Fv variants against the bacterial thiosulfate sulfurtransferase GlpE

The starting design was an antibody Fv that sat against GlpE mainly through its heavy-chain loops. All structures and binding effects here were predicted by computer, and none was measured in a lab.

Target sequence: MAKNHSPRFLEIVNSAKSRVPECTVQDVKSRRDKGEEFILIDVREDKEFNKGRIPGAIHLGKGIIERDVEQLVPDTSTLLILYCGGGFRSALAADNLQTMGYTNVISMDGGFSGWKSADYEIETE

Starting design: VH: QVQLVQSGAEVKKPGASVKVSCKASGYLFLFSYIHWVRQAPGQGLEWVGWIEIYDDETFYAQKFRGRVTMTRDTSISTAYMELSRLRSDDTAVYYCARRPLQSSFYHLDYWGRGTLVTVSS VL: QAVLTQPPSVSGAPGQRVTISCTGSSSNIGAGNDVHWYQQLPGTAPKLLIYGNDNRRSGVPDRFSGSKSGTSASLAITGLQAEDEADYYCQSVDDDKKEFVFGGGTQLTVL

The two are predicted to dock like this:
């Protein structure tokens, strides 16, 4: 479903993207294929995550990730790759985690929609 | 520097239970699977099951369902396998092995040295 | 009883090439599931050699290679060396059982 984003929302997203490293869905697939160690975090809402997700993704919704991430990942140098539906919410979350001192945070551009469009494996349970 | 250090050999009688431990170091234990694989003397590898450390979710091979329990203690980075109602044909070396949570492949990249469990009357 | 079938033994002289087959079925290798290979030296734990059909683990010499076609996979070892004498296992996932499955193992002897 195509979304028309408000201009003010796009402004903060584009600002966050200027500070946050991004990767493609193909980059994430390649890292998984090579057996690289990282934590994949789905920042979508509960309802979105429950319908389907990237295999092995940890769910920390955009609304709570800043509160809860340190509990799960106390080492701030750990490679974190965040994704959402399209790469906007995850860019905002990654920017905040960088402000919290996480030094190795990447937002996956294209998000879960891009992952599905590439016909990569998903988990529905 | 990934290491999986297993508990020592056990000798058990038929009908008893055994609990084998596997202490992990050198990686993010919480974000991994621990698999258990056994090998009877002179035989091949036989998969027992896995535990997903993050969610404490388990899945056991059908052959062992009802007799095996896999657990973990994240505070000491240790996984456990308990096998009950032991029979002589449960005599084997029991290995723990790691699978990273984020791997696209279902392979076991690091293995413990194994724990010999001998079941004899 | 092994779900994947391997020859019980293979042998070769130093410098030669050997192959070890791993034959599955439509519910595992034939379903498109990847094949992984492990080396087990006498008295030791298995060690991952090849994963995802043809990816060598870091530190594994390039004389080891893997391939998959149809319902079968193959491990090839070229330039055979005495240190390659070991047992070799293939492994995949079976979709019907939803289990990890191993081959019966192949004993490689270097003559």
């Amino acid at each position: 479903m195509a979304k028309n984003h408000s201009p003010r929302f796009l402004e903060i997203v584009n600002s966050a993207k200027s500070r946050v490293p991004e990767c493609t869905v193909q980059d994430v697939k390649s890292r998984r294929d090579k057996g690289e160690e990282f934590i994949l975090i789905d920042v979508r809402e509960d309802k979105e995550f429950n319908k389907g997700r990237i295999p092995g993704a940890i769910h920390l919704g955009k609304g709570i990730i800043e509160r809860d991430v340190e509990q799960l990942v106390p080492d701030t140098s750990t490679l974190l790759i965040l994704y959402c539906g399209g790469g906007f919410r995850s860019a905002l979350a990654a920017d905040n985690l960088q402000t919290m001192g996480y030094t190795n945070v990447i937002s996956m551009d294209g998000g879960f929609s891009g992952w599905k469009s590439a016909d990569y494996e998903i988990e529905t349970e | 520097q990934v290491q999986l250090v297993q508990s020592g050999a056990e000798v058990k009688k038929p009908g008893a239970s055994v609990k084998v431990s596997c202490k992990a170091s050198g990686y993010l234990f919480l974000f991994s699977y621990i698999h258990w694989v056994r090998q009877a003397p002179g035989q091949g590898l036989e998969w027992v099951g896995w535990i997903e450390i993050y969610d404490d979710e388990t899945f056991y091979a059908q052959k062992f369902r009802g007799r095996v329990t896999m657990t973990r203690d994240t505070s000491i980075s240790t996984a456990y396998m308990e096998l009950s109602r032991l029979r002589s044909d449960d005599t084997a070396v029991y290995y723990c092995a790691r699978r990273p949570l984020q791997s696209s492949f279902y392979h076991l990249d690091y293995w413990g040295r194994g724990t010999l469990v001998t079941v004899s009357s | 009883q092994a779900v994947l079938t391997q020859p019980p033994s293979v042998s070769g002289a130093p410098g030669q090439r050997v192959t070890i087959s791993c034959t599955g079925s439509s519910s595992n290798i034939g379903a498109g599931n990847d094949v992984h290979w492990y080396q087990q030296l006498p008295g030791t734990a298995p060690k991952l050699l090849i994963y995802g059909n043809d990816n060598r683990r870091s530190g594994v010499p390039d004389r080891f290679s893997g391939s998959k076609s149809g319902t079968s996979a193959s491990l090839a070892i070229t330039g055979l060396q005495a240190e390659d004498e070991a047992d070799y296992y293939c492994q995949s996932v079976d979709d019907d059982k939803k289990e990890f499955v191993f081959g019966g193992g192949t004993q490689l002897t270097v003559l």

H: and L: mark the binder's heavy and light chains, each numbered sequentially; unprefixed residues belong to the target.

H:Leu28, H:Phe31 and H:Tyr54 covered a hydrophobic patch formed by Ile39, Ile58, Leu72 and Val73. CDR-H3 ran past Gly56 and Phe38 to the helix carrying Arg32 and Asp33. H:Arg98 formed a salt bridge with Glu37, and L:Tyr51 hydrogen-bonded to the Lys34 backbone. Each design below was built on the running best and compared with it.

1. L:Asn55Arg changed a CDR-L2 residue that had no stable target contact. With this change, predicted recognition of the target improved, and it was carried forward. The arginine only grazed Asp33, while H:Ser104 lost its hydrogen bond to that residue's backbone. A long, positive side chain near the aspartate plausibly supplied some attraction.

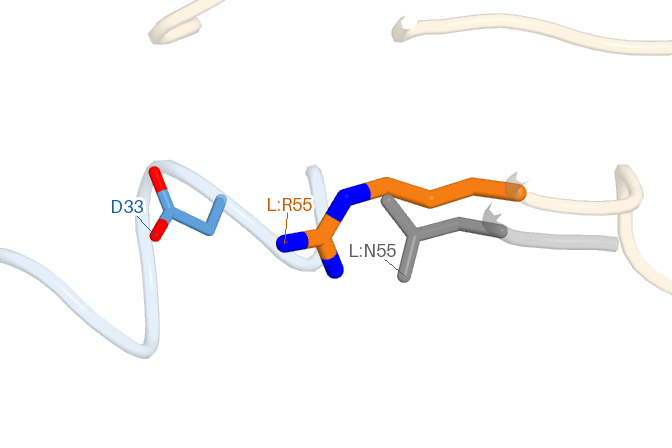
L:Asn55Arg near Asp33, with the old side chain gray, the new one orange and target residues blue. Each close-up shows one of several predicted models, with close polar atoms joined by dashes; the text follows the consensus of the predictions, so the two can differ.

2. H:Leu101Ser and H:Ser103Phe replaced a leucine resting on Gly56 and Ile58 and a serine brushing Arg32. Here's what the pair did: it lowered predicted affinity sharply. No reliable bound structure emerged. Lost hydrophobic packing or added bulk in CDR-H3 could have been responsible.

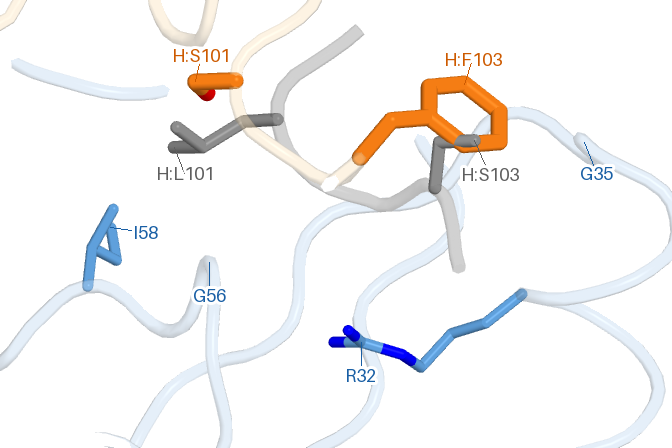
H:Leu101Ser and H:Ser103Phe with Arg32, Gly56 and Ile58.

3. H:Pro100Leu altered a CDR-H3 proline that made no lasting contact. Carrying it, the binder was improved in computed binding and became the running best. H:Leu100 lay against Glu37, as did H:Leu28, which added a backbone hydrogen bond there. H:Ser104 regained its bond to the Asp33 backbone. These gains apparently outweighed the loss of the H:Arg98 salt bridge, perhaps because removing proline let the loop settle differently.

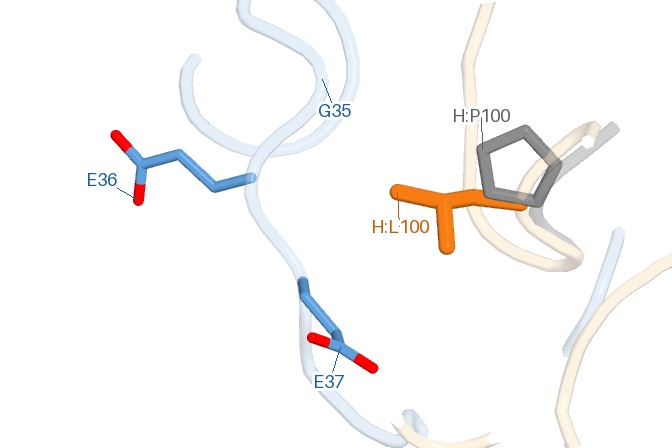
H:Pro100Leu beside Gly35, Glu36 and Glu37.

4. H:Tyr27Leu and H:Gln102Glu replaced a tyrosine skimming Glu37 and a glutamine that met Phe38 and made a backbone hydrogen bond to Arg32. With both, modelled affinity fell steeply, and the binder's placement became uncertain. A negative charge beside Phe38 and the acidic Glu36 and Glu37 may have been costly, though the tyrosine could also have supported CDR-H1.

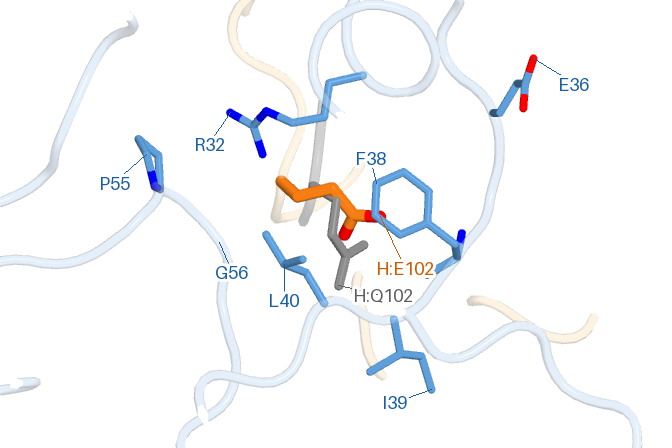
H:Gln102Glu laid onto the earlier design's pose, near Arg32, Glu36 and Phe38.

5. H:Phe31Pro and H:Tyr106Val removed one ring contacting Ile39, Ile58, Leu72 and Val73, and another just reaching Glu121. The pair was worth a look because it greatly impaired predicted binding. Proline kept only Ile39 and valine held no steady contact, although the H:Arg98 salt bridge returned. Uncovering the hydrophobic patch seemed the likelier cause, but neither change was tested alone.

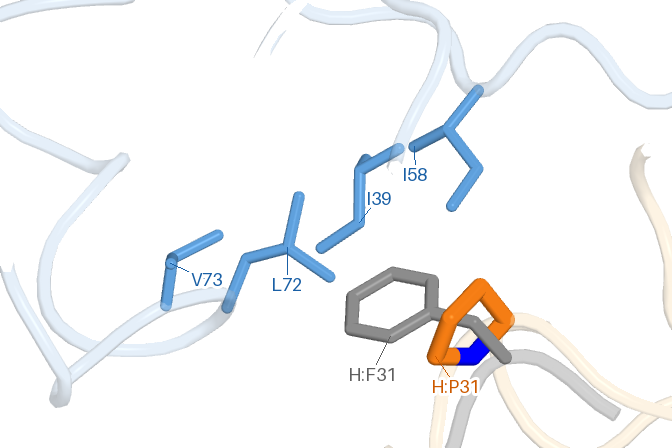
H:Phe31Pro with Ile39, Ile58, Leu72 and Val73.

6. H:Ser104Glu replaced a serine nestled against Arg32 and Asp33, hydrogen-bonded to both backbones and to the Asp33 side chain. As a result, much of the computed affinity was lost. Glutamate reached Lys29 and formed a salt bridge with Arg32, but gave up those hydrogen bonds and brought its charge close to Asp33 and Glu121. The site probably needed a small hydrogen-bond donor.

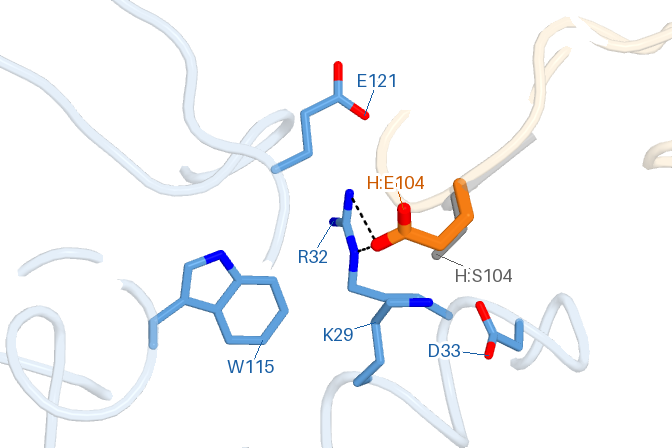
H:Ser104Glu among Lys29, Arg32, Asp33 and Glu121.

7. H:Leu28Asn changed the leucine that lay on Glu37, Ile39 and Thr78 and made a backbone hydrogen bond to Glu37. Once it was made, predicted recognition deteriorated severely, leaving no dependable pose. Asparagine is close to leucine in size but polar, so it likely made a poor partner for Ile39.

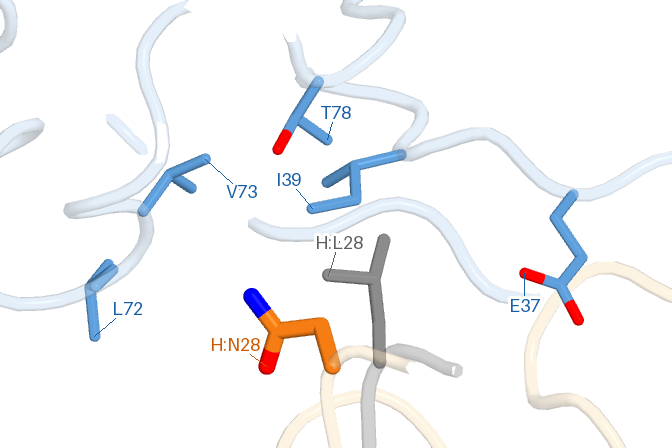
H:Leu28Asn near Glu37, Ile39 and Thr78.

8. H:Leu28Tyr and L:Tyr51Phe changed that same leucine and a framework tyrosine lightly touching Asp33 and Lys34. Here's what they did: they cut expected affinity drastically. The complex could not be modelled with confidence. An aromatic ring may have been too large for the leucine's place, though the missing light-chain hydroxyl could also have mattered.

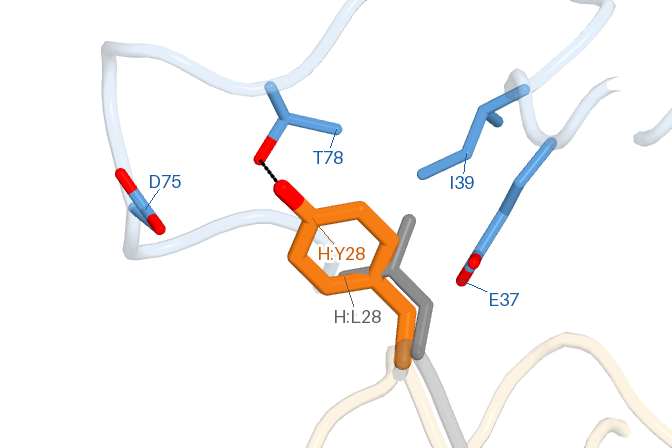
H:Leu28Tyr with Glu37, Ile39, Asp75 and Thr78.

9. H:Leu101Glu and H:Gln102Lys put charges where leucine had met Gly56 and glutamine had met Arg32 and Phe38. Carrying them, the binder was heavily impaired in predicted binding relative to the running best. There was no trustworthy pose to inspect, but partly burying either charge could have been expensive.

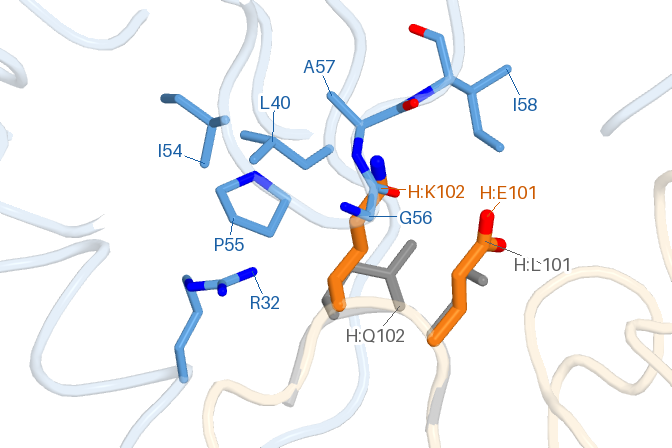
H:Leu101Glu and H:Gln102Lys laid onto the earlier design's pose, near Arg32, Leu40, Gly56 and Ile58.

10. H:Ser103Asn and L:Arg55Pro replaced the serine brushing Arg32 and the arginine, which in the running best formed a salt bridge with Asp33. With these changes, computed affinity fell. Asparagine still brushed Arg32, but proline had no stable contact. H:Ser104 also lost its backbone bond to Arg32, while H:Tyr106 gained a hydrogen bond to Glu121. The missing salt bridge probably contributed, in keeping with design 1.

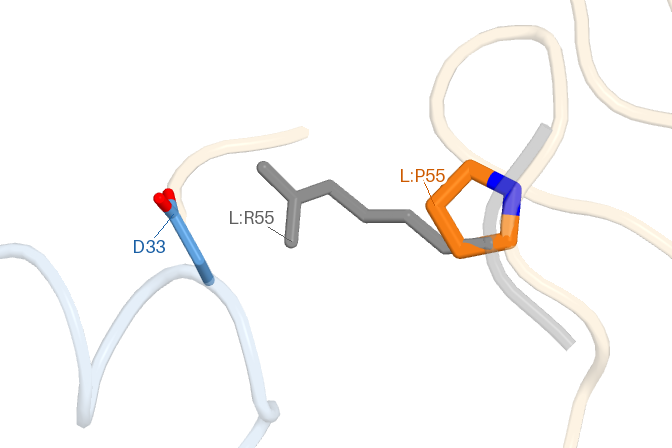
L:Arg55Pro beside Asp33.

11. H:Gln102Thr and H:Ser103Ala shortened the glutamine at Arg32 and Phe38 and the serine beside Arg32. This pair merited a look because it improved predicted binding, and both changes were kept. Threonine retained the backbone hydrogen bond and the Phe38 packing, and alanine still grazed Arg32. The contacts therefore did not explain the gain or show which change supplied it.

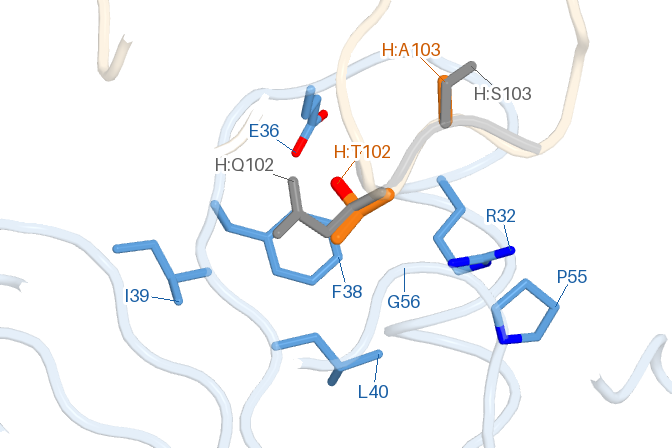
H:Gln102Thr and H:Ser103Ala with Arg32, Phe38 and Leu40.

12. H:Ser104Arg replaced the serine hydrogen-bonded to Arg32 and Asp33. As a result, a great deal of modelled affinity was lost. Arginine kept the packing and the backbone bond to Arg32, and H:Thr102 picked up Gly56, but both bonds to Asp33 vanished and the new charge sat near Arg32. Since glutamate had also fared badly, serine's small size and hydroxyl seemed to be what counted.

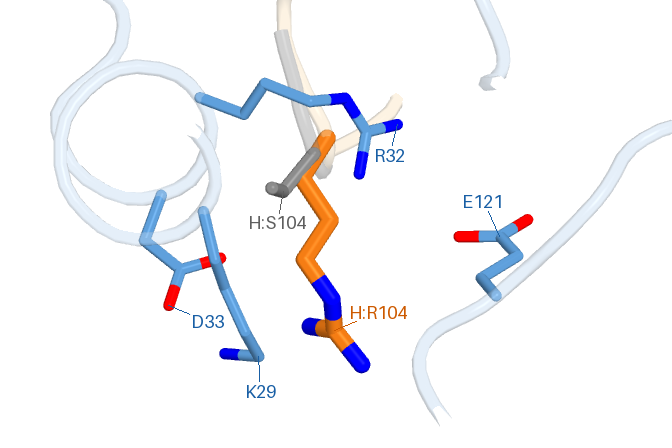
H:Ser104Arg among Lys29, Arg32, Asp33 and Glu121.

13. H:Thr102Ala and H:Phe105Tyr altered the threonine at Arg32 and Phe38 and the ring lying against Asp33. When both were made, predicted recognition deteriorated greatly, with no convincing bound arrangement. Alanine may have been too short to reach Phe38, or the added hydroxyl may have fitted poorly.

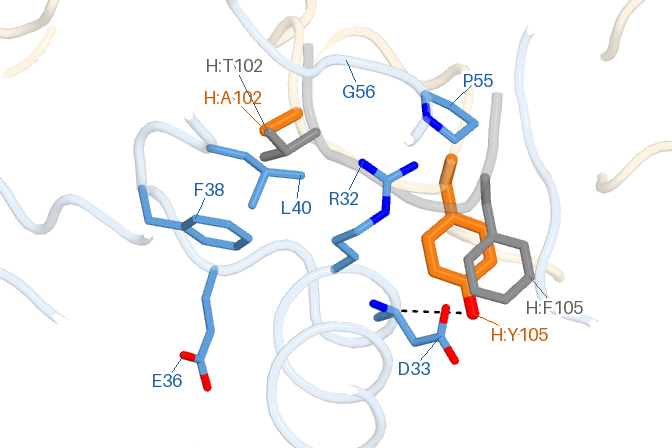
H:Thr102Ala and H:Phe105Tyr near Arg32, Asp33 and Phe38.

14. H:Phe105Lys swapped the ring on Asp33 for a flexible, positive side chain. Here's what that did: it left expected affinity about the same, so phenylalanine stayed. Lysine lay against Asp33 and formed a salt bridge with it, but also approached the positive Lys29. Elsewhere, H:Ser104 traded its Asp33 packing for another bond to the Arg32 backbone, L:Tyr51 met Lys34, and H:Tyr54 left Leu72. Gains and losses presumably cancelled.

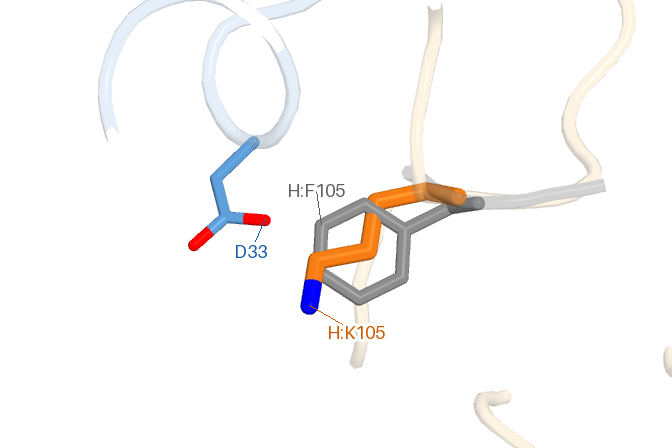
H:Phe105Lys beside Asp33.

15. H:Tyr106Lys and L:Asp54Asn replaced the tyrosine just reaching Glu121 and an aspartate with no regular target contact. Carrying both, the binder was improved in predicted binding and became the running best. Neither new residue made a steady contact to explain this. Both changes made the binder more positive, which may have suited the target's nearby acidic residues.

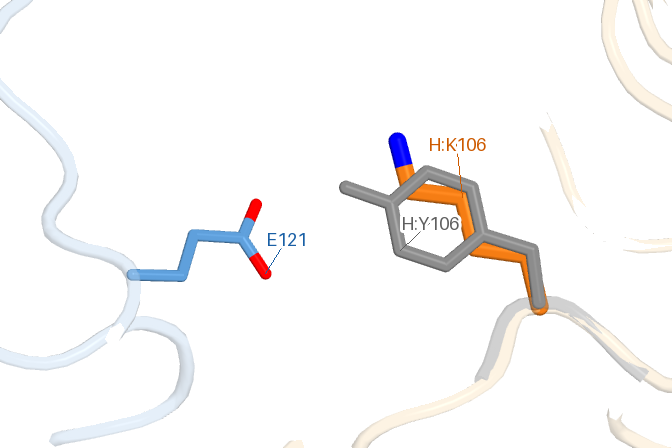
H:Tyr106Lys with Glu121.

Design 15 was the best overall and was predicted to bind far better than the start. It carried H:Pro100Leu, H:Gln102Thr, H:Ser103Ala, H:Tyr106Lys, L:Asp54Asn and L:Asn55Arg.

Final design: VH: QVQLVQSGAEVKKPGASVKVSCKASGYLFLFSYIHWVRQAPGQGLEWVGWIEIYDDETFYAQKFRGRVTMTRDTSISTAYMELSRLRSDDTAVYYCARRLLTASFKHLDYWGRGTLVTVSS VL: QAVLTQPPSVSGAPGQRVTISCTGSSSNIGAGNDVHWYQQLPGTAPKLLIYGNNRRRSGVPDRFSGSKSGTSASLAITGLQAEDEADYYCQSVDDDKKEFVFGGGTQLTVL

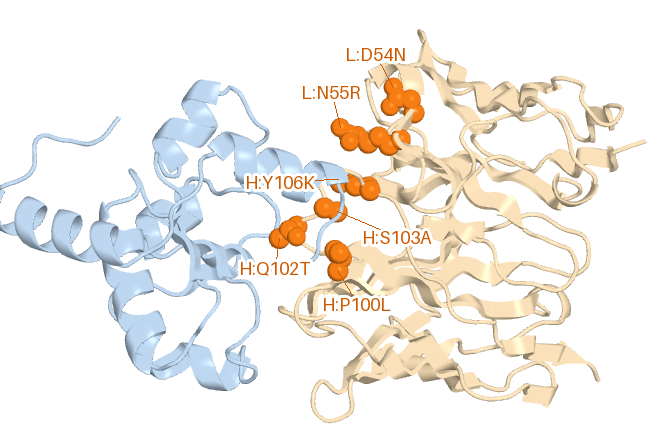
The whole final complex, with the target pale blue, the binder pale orange and side chains that differ from the start as orange spheres.

For this target, the predictions favored hydrophobic cover over Ile39, Ile58, Leu72 and Val73, supplied by H:Leu28, H:Leu30, H:Phe31 and H:Tyr54. Along CDR-H3 they favored uncharged packing, with H:Leu100 on Glu37, H:Leu101 on Gly56 and H:Thr102 on Phe38. At the helix they favored the small, hydrogen-bonding H:Ser104 and the positive L:Arg55 facing Asp33. Position H:105 accepted phenylalanine or lysine, and a more positive rim appeared helpful.

The clearest things to avoid were asparagine at H:28 and long side chains of either charge at H:104. Designs with proline at H:31 or L:55, tyrosine at H:28, polar residues at H:101, or charge or alanine at H:102 were also predicted to bind worse, although each of those changes came paired with another.